Recognition of a Flavobacteriaceae dihydroorotase by an antibody Fv

The surface this antibody covers on its target, a dihydroorotase from Flavobacteriaceae, consists mainly of strands and loops, where acidic and basic side chains lie among small nonpolar ones. All structures and outcomes here are computed predictions, plausible but untested by experiment.

Target sequence: MRNLLIIPIMLLLAFQVEAQNQTEPVRVGDVLVINQTKNQAFKSLDLPKANFIIKKGGIANYKSLNGKRVEVTAVETNDAGETTVKLQREDGSKFFRTHTTISANIDEALENGELIL

Starting antibody: VH: QVQLVESGGGVVRPGRSLRLSCAASGFTFSDYNMNWVRQAPGKGLEWVAYIRRDGNKKYYRDSVKGRFTISRDDSKNTLYLQMNSLRTEDTAVYYCARDPTLRSRLSNKGSDSDVWGLGTTVTVSS VL: DIVMTQSPLSLSVTPGEPASISCRSSQSRSDKFKSTNVDWYLQKPGHSPQLLIYLTSYRASGVPDRFSGSGSGTEYTLKISRVEAEDVGVYYCMQVRDYSFTFGQGTKLEIK

Modelled complex:
């Protein structure tokens, strides 16, 4: 595919690099940072409900997620093309002192900035 | 050039120990998660152990858990596998393998592919 | 323990013809993540393994576009649109989930 035409060679190389960079998927083992934008509730993270956290003896403080490093442990893409990731704390601690994992829509999370590098 | 070189293999009797080393060069070793994978003679591939880039999370296949220890020394760019209480079923070629990082893939600067060494042979026989 | 089962275990192909290798995973018992993603590796005779496909369908850097991967749920397929002599070797699928890495048994591809 690359280097097919003389005139568009630089355009093809630039286009290929940009397209590759935009399409690179998140993989198991990748580390991301949770970022709470504008003090809003998280829209792309699938978090346990507060009553379940409290029932398990935890602390339902969702703002405490801000700045936490998380690691991808699973990736699943559904038939509609939506990709969900399973996340655990990089340091091995539990979310809210109760949950070892949470999940997120990774494409939405990266787009809206709720998960960042 | 990116390279992984394993060493420390040999022939030992069951119950003995060996320490494998994997020397890394041509990349920032501390940015990468690392693995050991083995292959018994005439058999398929078998995952052995994983260590996260910070060295604080380690995972093992069940058959080696408690006997093998993966470790890394980032100041020496070296991955290790300490193999204790060796058994005949541990006989294999042992490969060192590097996982790519998200940063490398997004920047188009690193590799979005794994990197493997050539392997080192461990033979456990009576 | 997740088991990855490959089919066929051996494949003999005329150069220029297509080849297809399938891989079936066992299901996770208690997880919302019902499907797995698979990586595909090629080990050429006398060489270390090399990654061909990751996350079911993404070609690794430098892999020719005649290799493609697909699948979902428990069924995954590697296709080679036109087999070349350099494609001989053993192909492995691998489940990549929850740091429980599991290879299939391998599929040996030979040229007729």

Antibody residues carry H: or L: for the heavy or light chain, target residues have no prefix, and numbering is sequential along each chain. Each mutant is made from and compared with the incumbent, the best design so far.

1. Carrying H:L102F, L:F33H and L:D98E, the antibody is predicted to attach less firmly. In the incumbent, H:L102 rests against D30 and L117, L:F33 lies across the strands A74–E76 and T84–K86, and L:D98 forms a salt bridge with K86. The mutant cannot be placed reliably. A smaller, polar histidine may cover the strands poorly, but any of the swaps could be responsible.

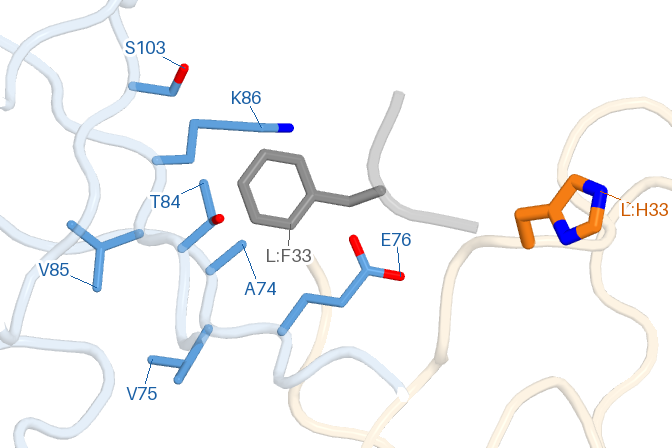
L:F33H overlaid on the incumbent's pose near A74–E76 and T84–K86, with the old side chain gray, the new one orange and target residues blue. The close-ups each come from a single predicted structure, whose polar contacts are dashed; a bond that most other predictions lack is treated as absent in the text.

2. Between the incumbent and the H:K57R mutant, neither is clearly the better predicted binder. The CDR-H2 lysine only grazes E90 and G92, whereas arginine hydrogen-bonds to the R89 backbone. Packing lost from H:L102 on L117 and H:R105 on R27 may offset that gain. The incumbent stays.

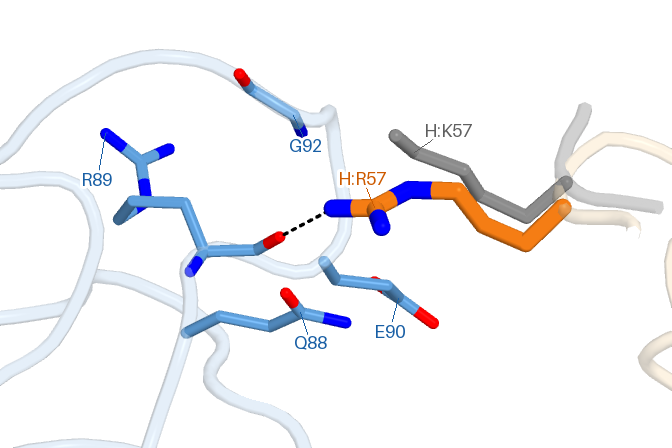
H:K57R beside Q88, R89, E90 and G92.

3. The mutant carrying H:K57R, L:K34D and L:R97L shows a loss of predicted affinity. Beforehand, L:K34 bonds to E76 through its backbone and L:R97 sits near K86; the new contacts are uncertain. Since H:K57R alone is neutral, suspicion falls on the light-chain swaps, one of which brings an acid near E76.

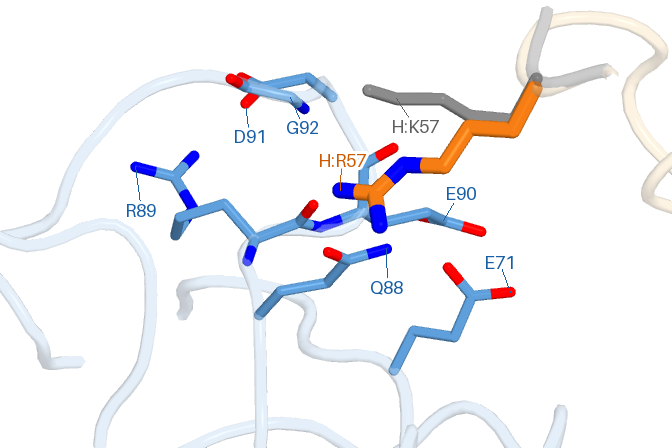
H:K57R overlaid on the incumbent's pose near E71 and Q88–G92.

4. With L:R97L alone, modelled recognition is poorer than in the incumbent. Removing a positive charge near K86 might seem helpful, yet no dependable binding geometry emerges. The arginine's contacts do not explain the loss.

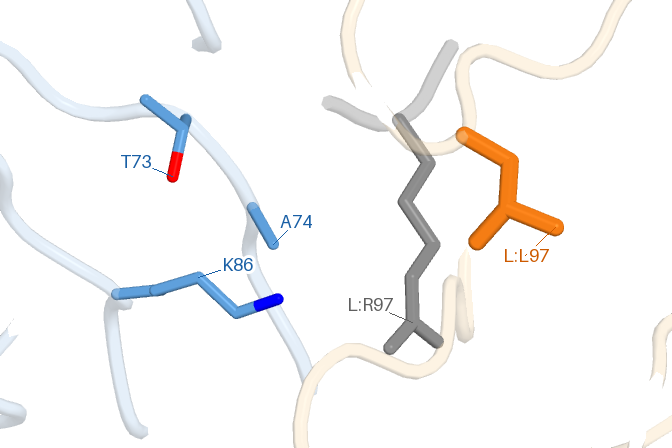
L:R97L overlaid on the incumbent's pose near T73, A74 and K86.

5. Carrying H:R105H, the antibody is expected to hold the target less firmly. This CDR-H3 arginine pairs with D30, bonds to the P25 backbone and leans on E24 and R27. The mutant's placement is unresolved, but histidine, shorter and mostly uncharged, probably cannot preserve the salt bridge.

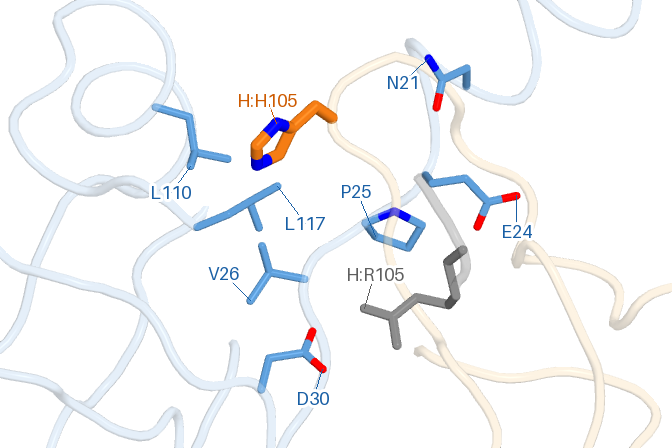
H:R105H overlaid on the incumbent's pose near E24, P25 and D30.

6. Of the incumbent and the mutant with H:K57R, H:N108Q and L:V38P, the better predicted binder is the mutant, which becomes the incumbent. The antibody shifts, and H:R57 now forms a salt bridge with E71 and hydrogen bonds to Q88 and the R89 backbone. L:R97 leaves K86 to rest on A74, while H:L102 loses L117. Neither H:108 nor L:38 touches the target steadily before or after. Because H:K57R alone is neutral, one or both companion swaps may help indirectly by reshaping a loop.

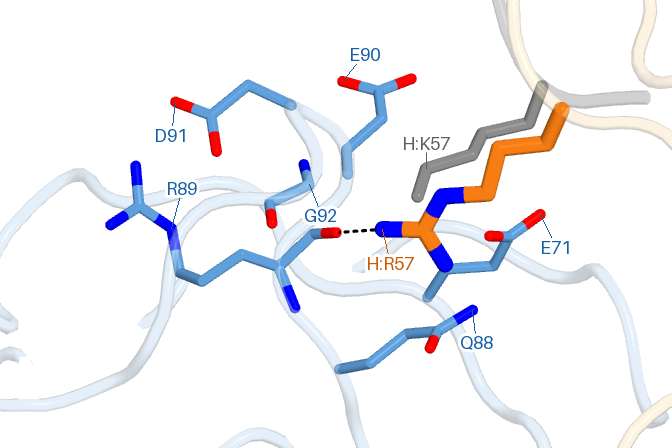
H:K57R beside E71 and Q88–G92.

7. Against this incumbent, the mutant carrying H:R57K, L:D31L and L:N37S shows a large loss of computed affinity. The swaps remove the arginine that engages E71, take away the charge that pairs with K86, and shorten a side chain bonded to the V75 backbone. With no credible bound arrangement, their shares of the loss are unknown.

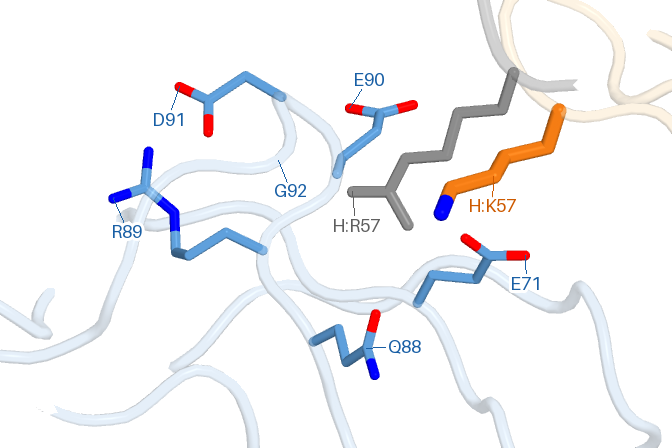
H:R57K beside E71 and Q88–G92.

8. In the mutant with H:R57E, L:N37Y and L:V96F, predicted recognition is far poorer. Its contacts cannot be assigned, but glutamate would plausibly repel E71, the arginine's partner. Aromatic rings may also crowd the places where L:N37 meets V75 and L:V96 meets V28.

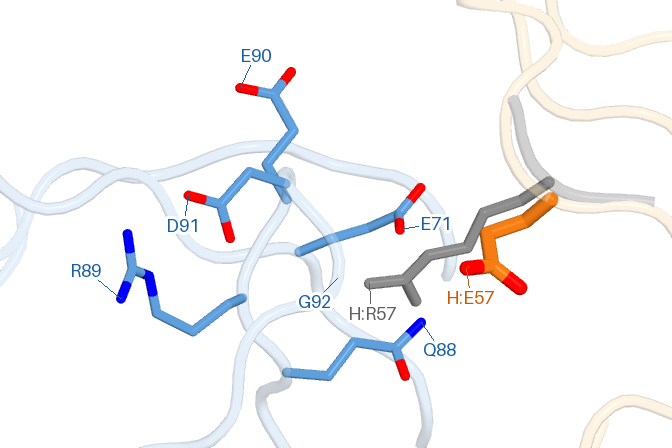
H:R57E overlaid on the incumbent's pose near E71 and Q88–G92.

9. Carrying H:Y50H, H:R105L and L:Y58V, the antibody is predicted to attach much less firmly. In this incumbent H:Y50 brushes E71, H:R105 has no lasting contact, and L:Y58 lies against P25. Aromatic rings pack well against proline, so valine may be a poor substitute, but the mutant has no settled position to confirm this.

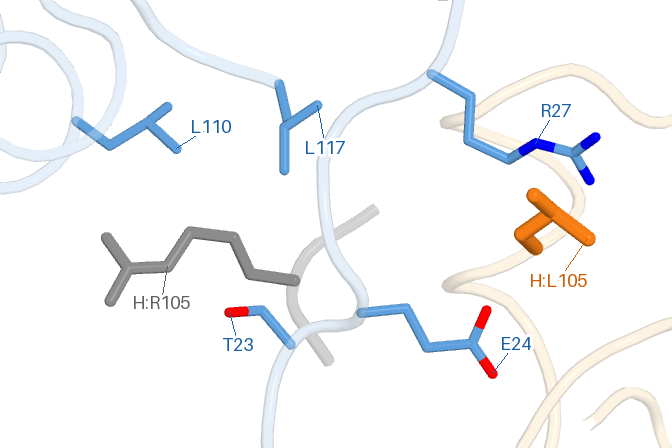
H:R105L overlaid on the incumbent's pose near E24, R27 and L117.

10. Between the incumbent and the L:V96I mutant, predicted binding is about even, and the incumbent stays. Both side chains rest on V28, although L:R97 loses its contact with A74. The site appears to accept an extra carbon without rewarding it.

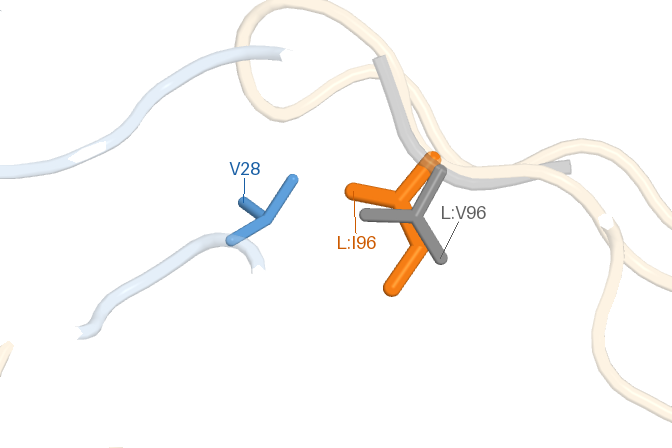
L:V96I beside V28, with the incumbent overlaid on the mutant's pose.

11. The antibody carrying H:R103L shows a gain in predicted affinity and becomes the incumbent. The arginine touches E24 and bonds to the P25 backbone, whereas leucine makes no steady contact. Meanwhile L:N37 transfers its hydrogen bond from the backbone of V75 to that of T77. Local contacts do not explain the gain, which may come from how CDR-H3 settles or from less positive charge near R27.

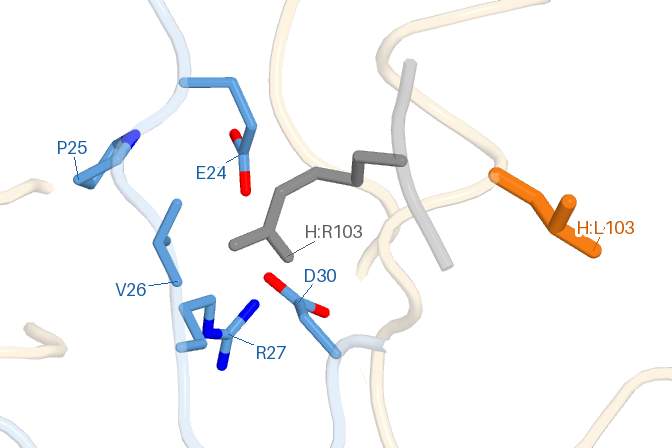
H:R103L beside E24–R27 and D30.

12. In the L:R97T mutant, modelled recognition is far poorer. Arginine and threonine alike only skim T73 and A74, but L:S35 and L:N37 both release the T77 backbone, bonding instead to E76 and the V75 backbone respectively. Taken with the leucine swap, this suggests that the arginine helps organize the light-chain loops.

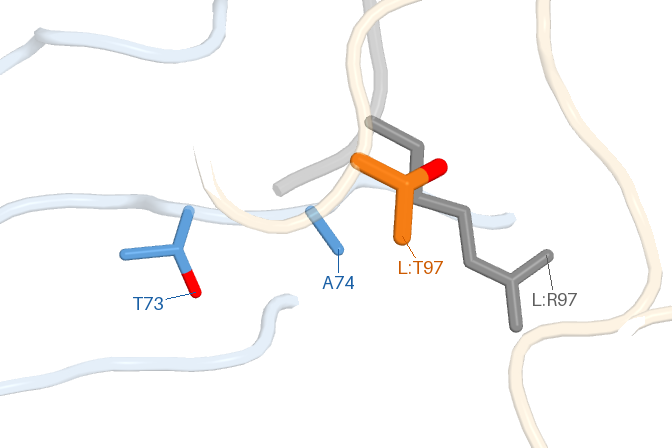
L:R97T beside T73 and A74.

13. Carrying H:R57E, H:Y59S and L:F33N, the antibody is expected to bind much less firmly. The swaps reverse the charge facing E71, remove a tyrosine bonded to Q88, and strip the ring from the strand surface. No trustworthy complex results, and each change could contribute.

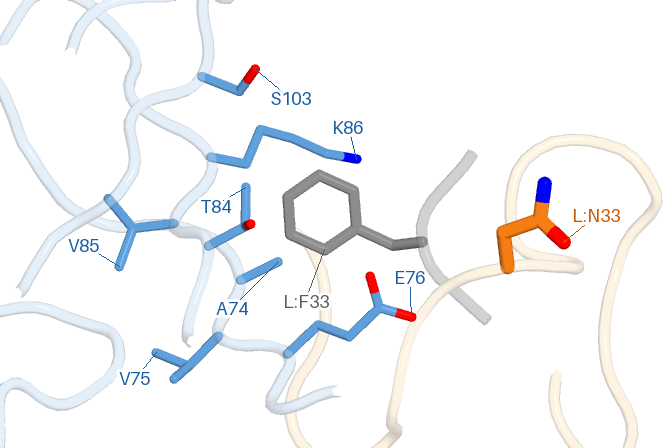
L:F33N overlaid on the incumbent's pose near A74–E76 and T84–K86.

14. Of the incumbent and the mutant with H:L106N, L:S35V and L:D98Q, the incumbent is by far the better predicted binder. Its H:L106 rests on L117, L:S35 bonds to E76 and T77, and L:D98 engages T73 and K86. The mutant's geometry is uncertain, but losing a nonpolar side chain, a hydroxyl and a negative charge could weaken those respective contacts.

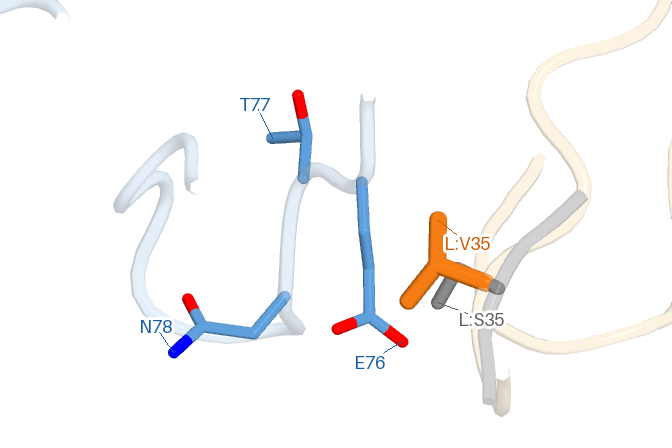
L:S35V overlaid on the incumbent's pose near E76, T77 and N78.

15. The mutant carrying H:D99I, L:L55D and L:Y99F shows a large gain in computed affinity and becomes the incumbent. L:F99 keeps the tyrosine's packing against V28, G29, E71 and T73 without its hydrogen bond to E71. L:D55 retains P25 but gives up packing against R27 and V75, and H:99 has no steady contact in either form. Elsewhere L:N37 adds a bond to T77, while H:R57 loses its salt bridge and H:Y59 its bond to Q88. These changes do not readily explain so large a gain, and no single swap can be credited.

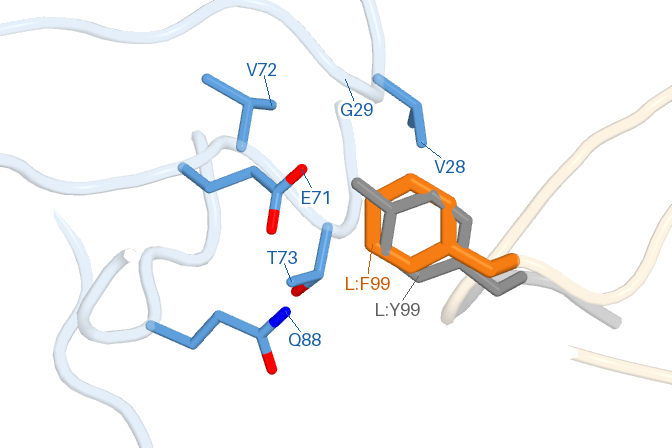
L:Y99F beside V28, G29, E71 and T73.

16. In the H:S111A mutant, predicted recognition is about equal to that of the incumbent, which stays. Neither side chain engages the target steadily, so the hydroxyl seems dispensable.

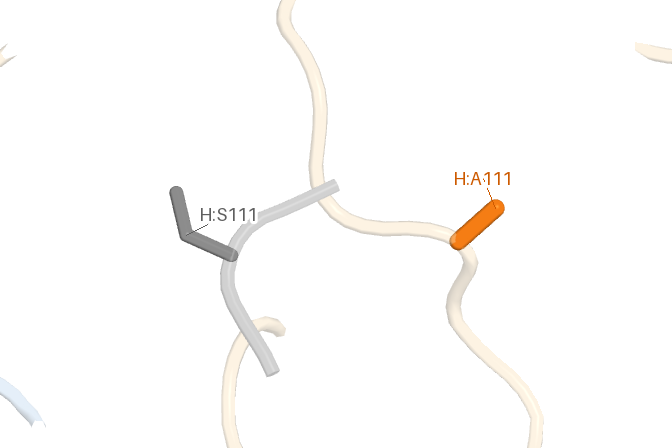
H:S111A, with the incumbent overlaid on the mutant's pose and no target residue close enough to draw.

17. Carrying L:K32Q, L:F33M and L:S35N, the antibody is predicted to attach less firmly. Glutamine loses the lysine's salt bridge with D46 and bond to S103. Methionine touches only E76 and K86 of the broad patch under the phenylalanine. L:N35 trades E76 for a backbone bond to T77, while L:N37 releases that backbone and H:Y59 regains Q88. A looser CDR-L1 fit is the likely cause.

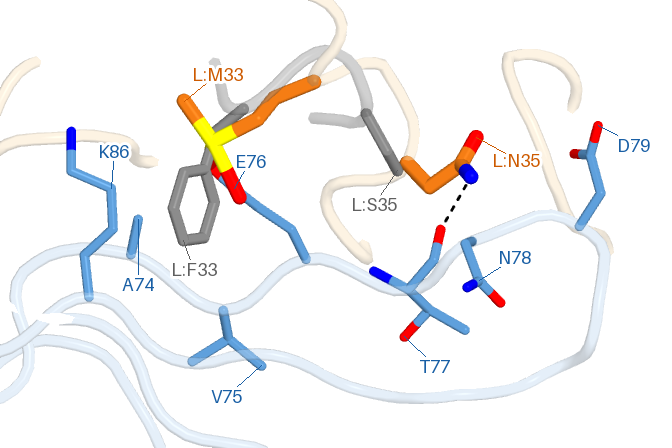
L:F33M and L:S35N beside A74–D79 and K86.

The best design is mutant 15, predicted to bind far better than the starting antibody. It carries H:K57R, H:D99I, H:R103L, H:N108Q, L:V38P, L:L55D and L:Y99F.

Final antibody: VH: QVQLVESGGGVVRPGRSLRLSCAASGFTFSDYNMNWVRQAPGKGLEWVAYIRRDGNRKYYRDSVKGRFTISRDDSKNTLYLQMNSLRTEDTAVYYCARIPTLLSRLSQKGSDSDVWGLGTTVTVSS VL: DIVMTQSPLSLSVTPGEPASISCRSSQSRSDKFKSTNPDWYLQKPGHSPQLLIYDTSYRASGVPDRFSGSGSGTEYTLKISRVEAEDVGVYYCMQVRDFSFTFGQGTKLEIK

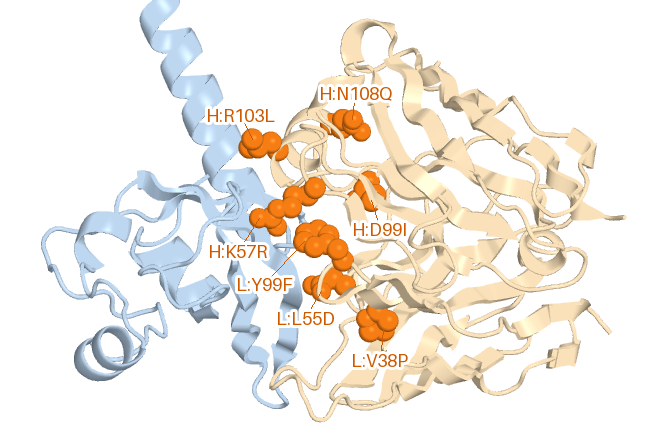
The final complex, with the target pale blue, the antibody pale orange and side chains that differ from the start as orange spheres.

On the target's strands, the predictions favor aromatic packing bordered by polar contacts: L:F33 across A74–E76 and T84–K86, L:F99 and a branched aliphatic residue at L:96 against V28, and the small polar L:S35 and L:N37 along E76 and T77. They also favor matched charges, with L:D31 and L:D98 at K86, L:D39 at R27, L:K32 at D46, H:R52 at E71, and H:R105 at E24 and D30. H:R57 supplies hydrogen bonds to Q88 and R89, and L:Y54 and L:Y58 cover P25. Many of these preferences rest on modelled contacts or grouped swaps; single swaps directly support arginine at H:105 and L:97, and leucine over arginine at H:103. The predictions disfavor combinations that put an acid at H:57, replace the phenylalanine at L:33 or remove an acidic partner of K86, and they caution against replacing L:R97 merely because it makes little contact.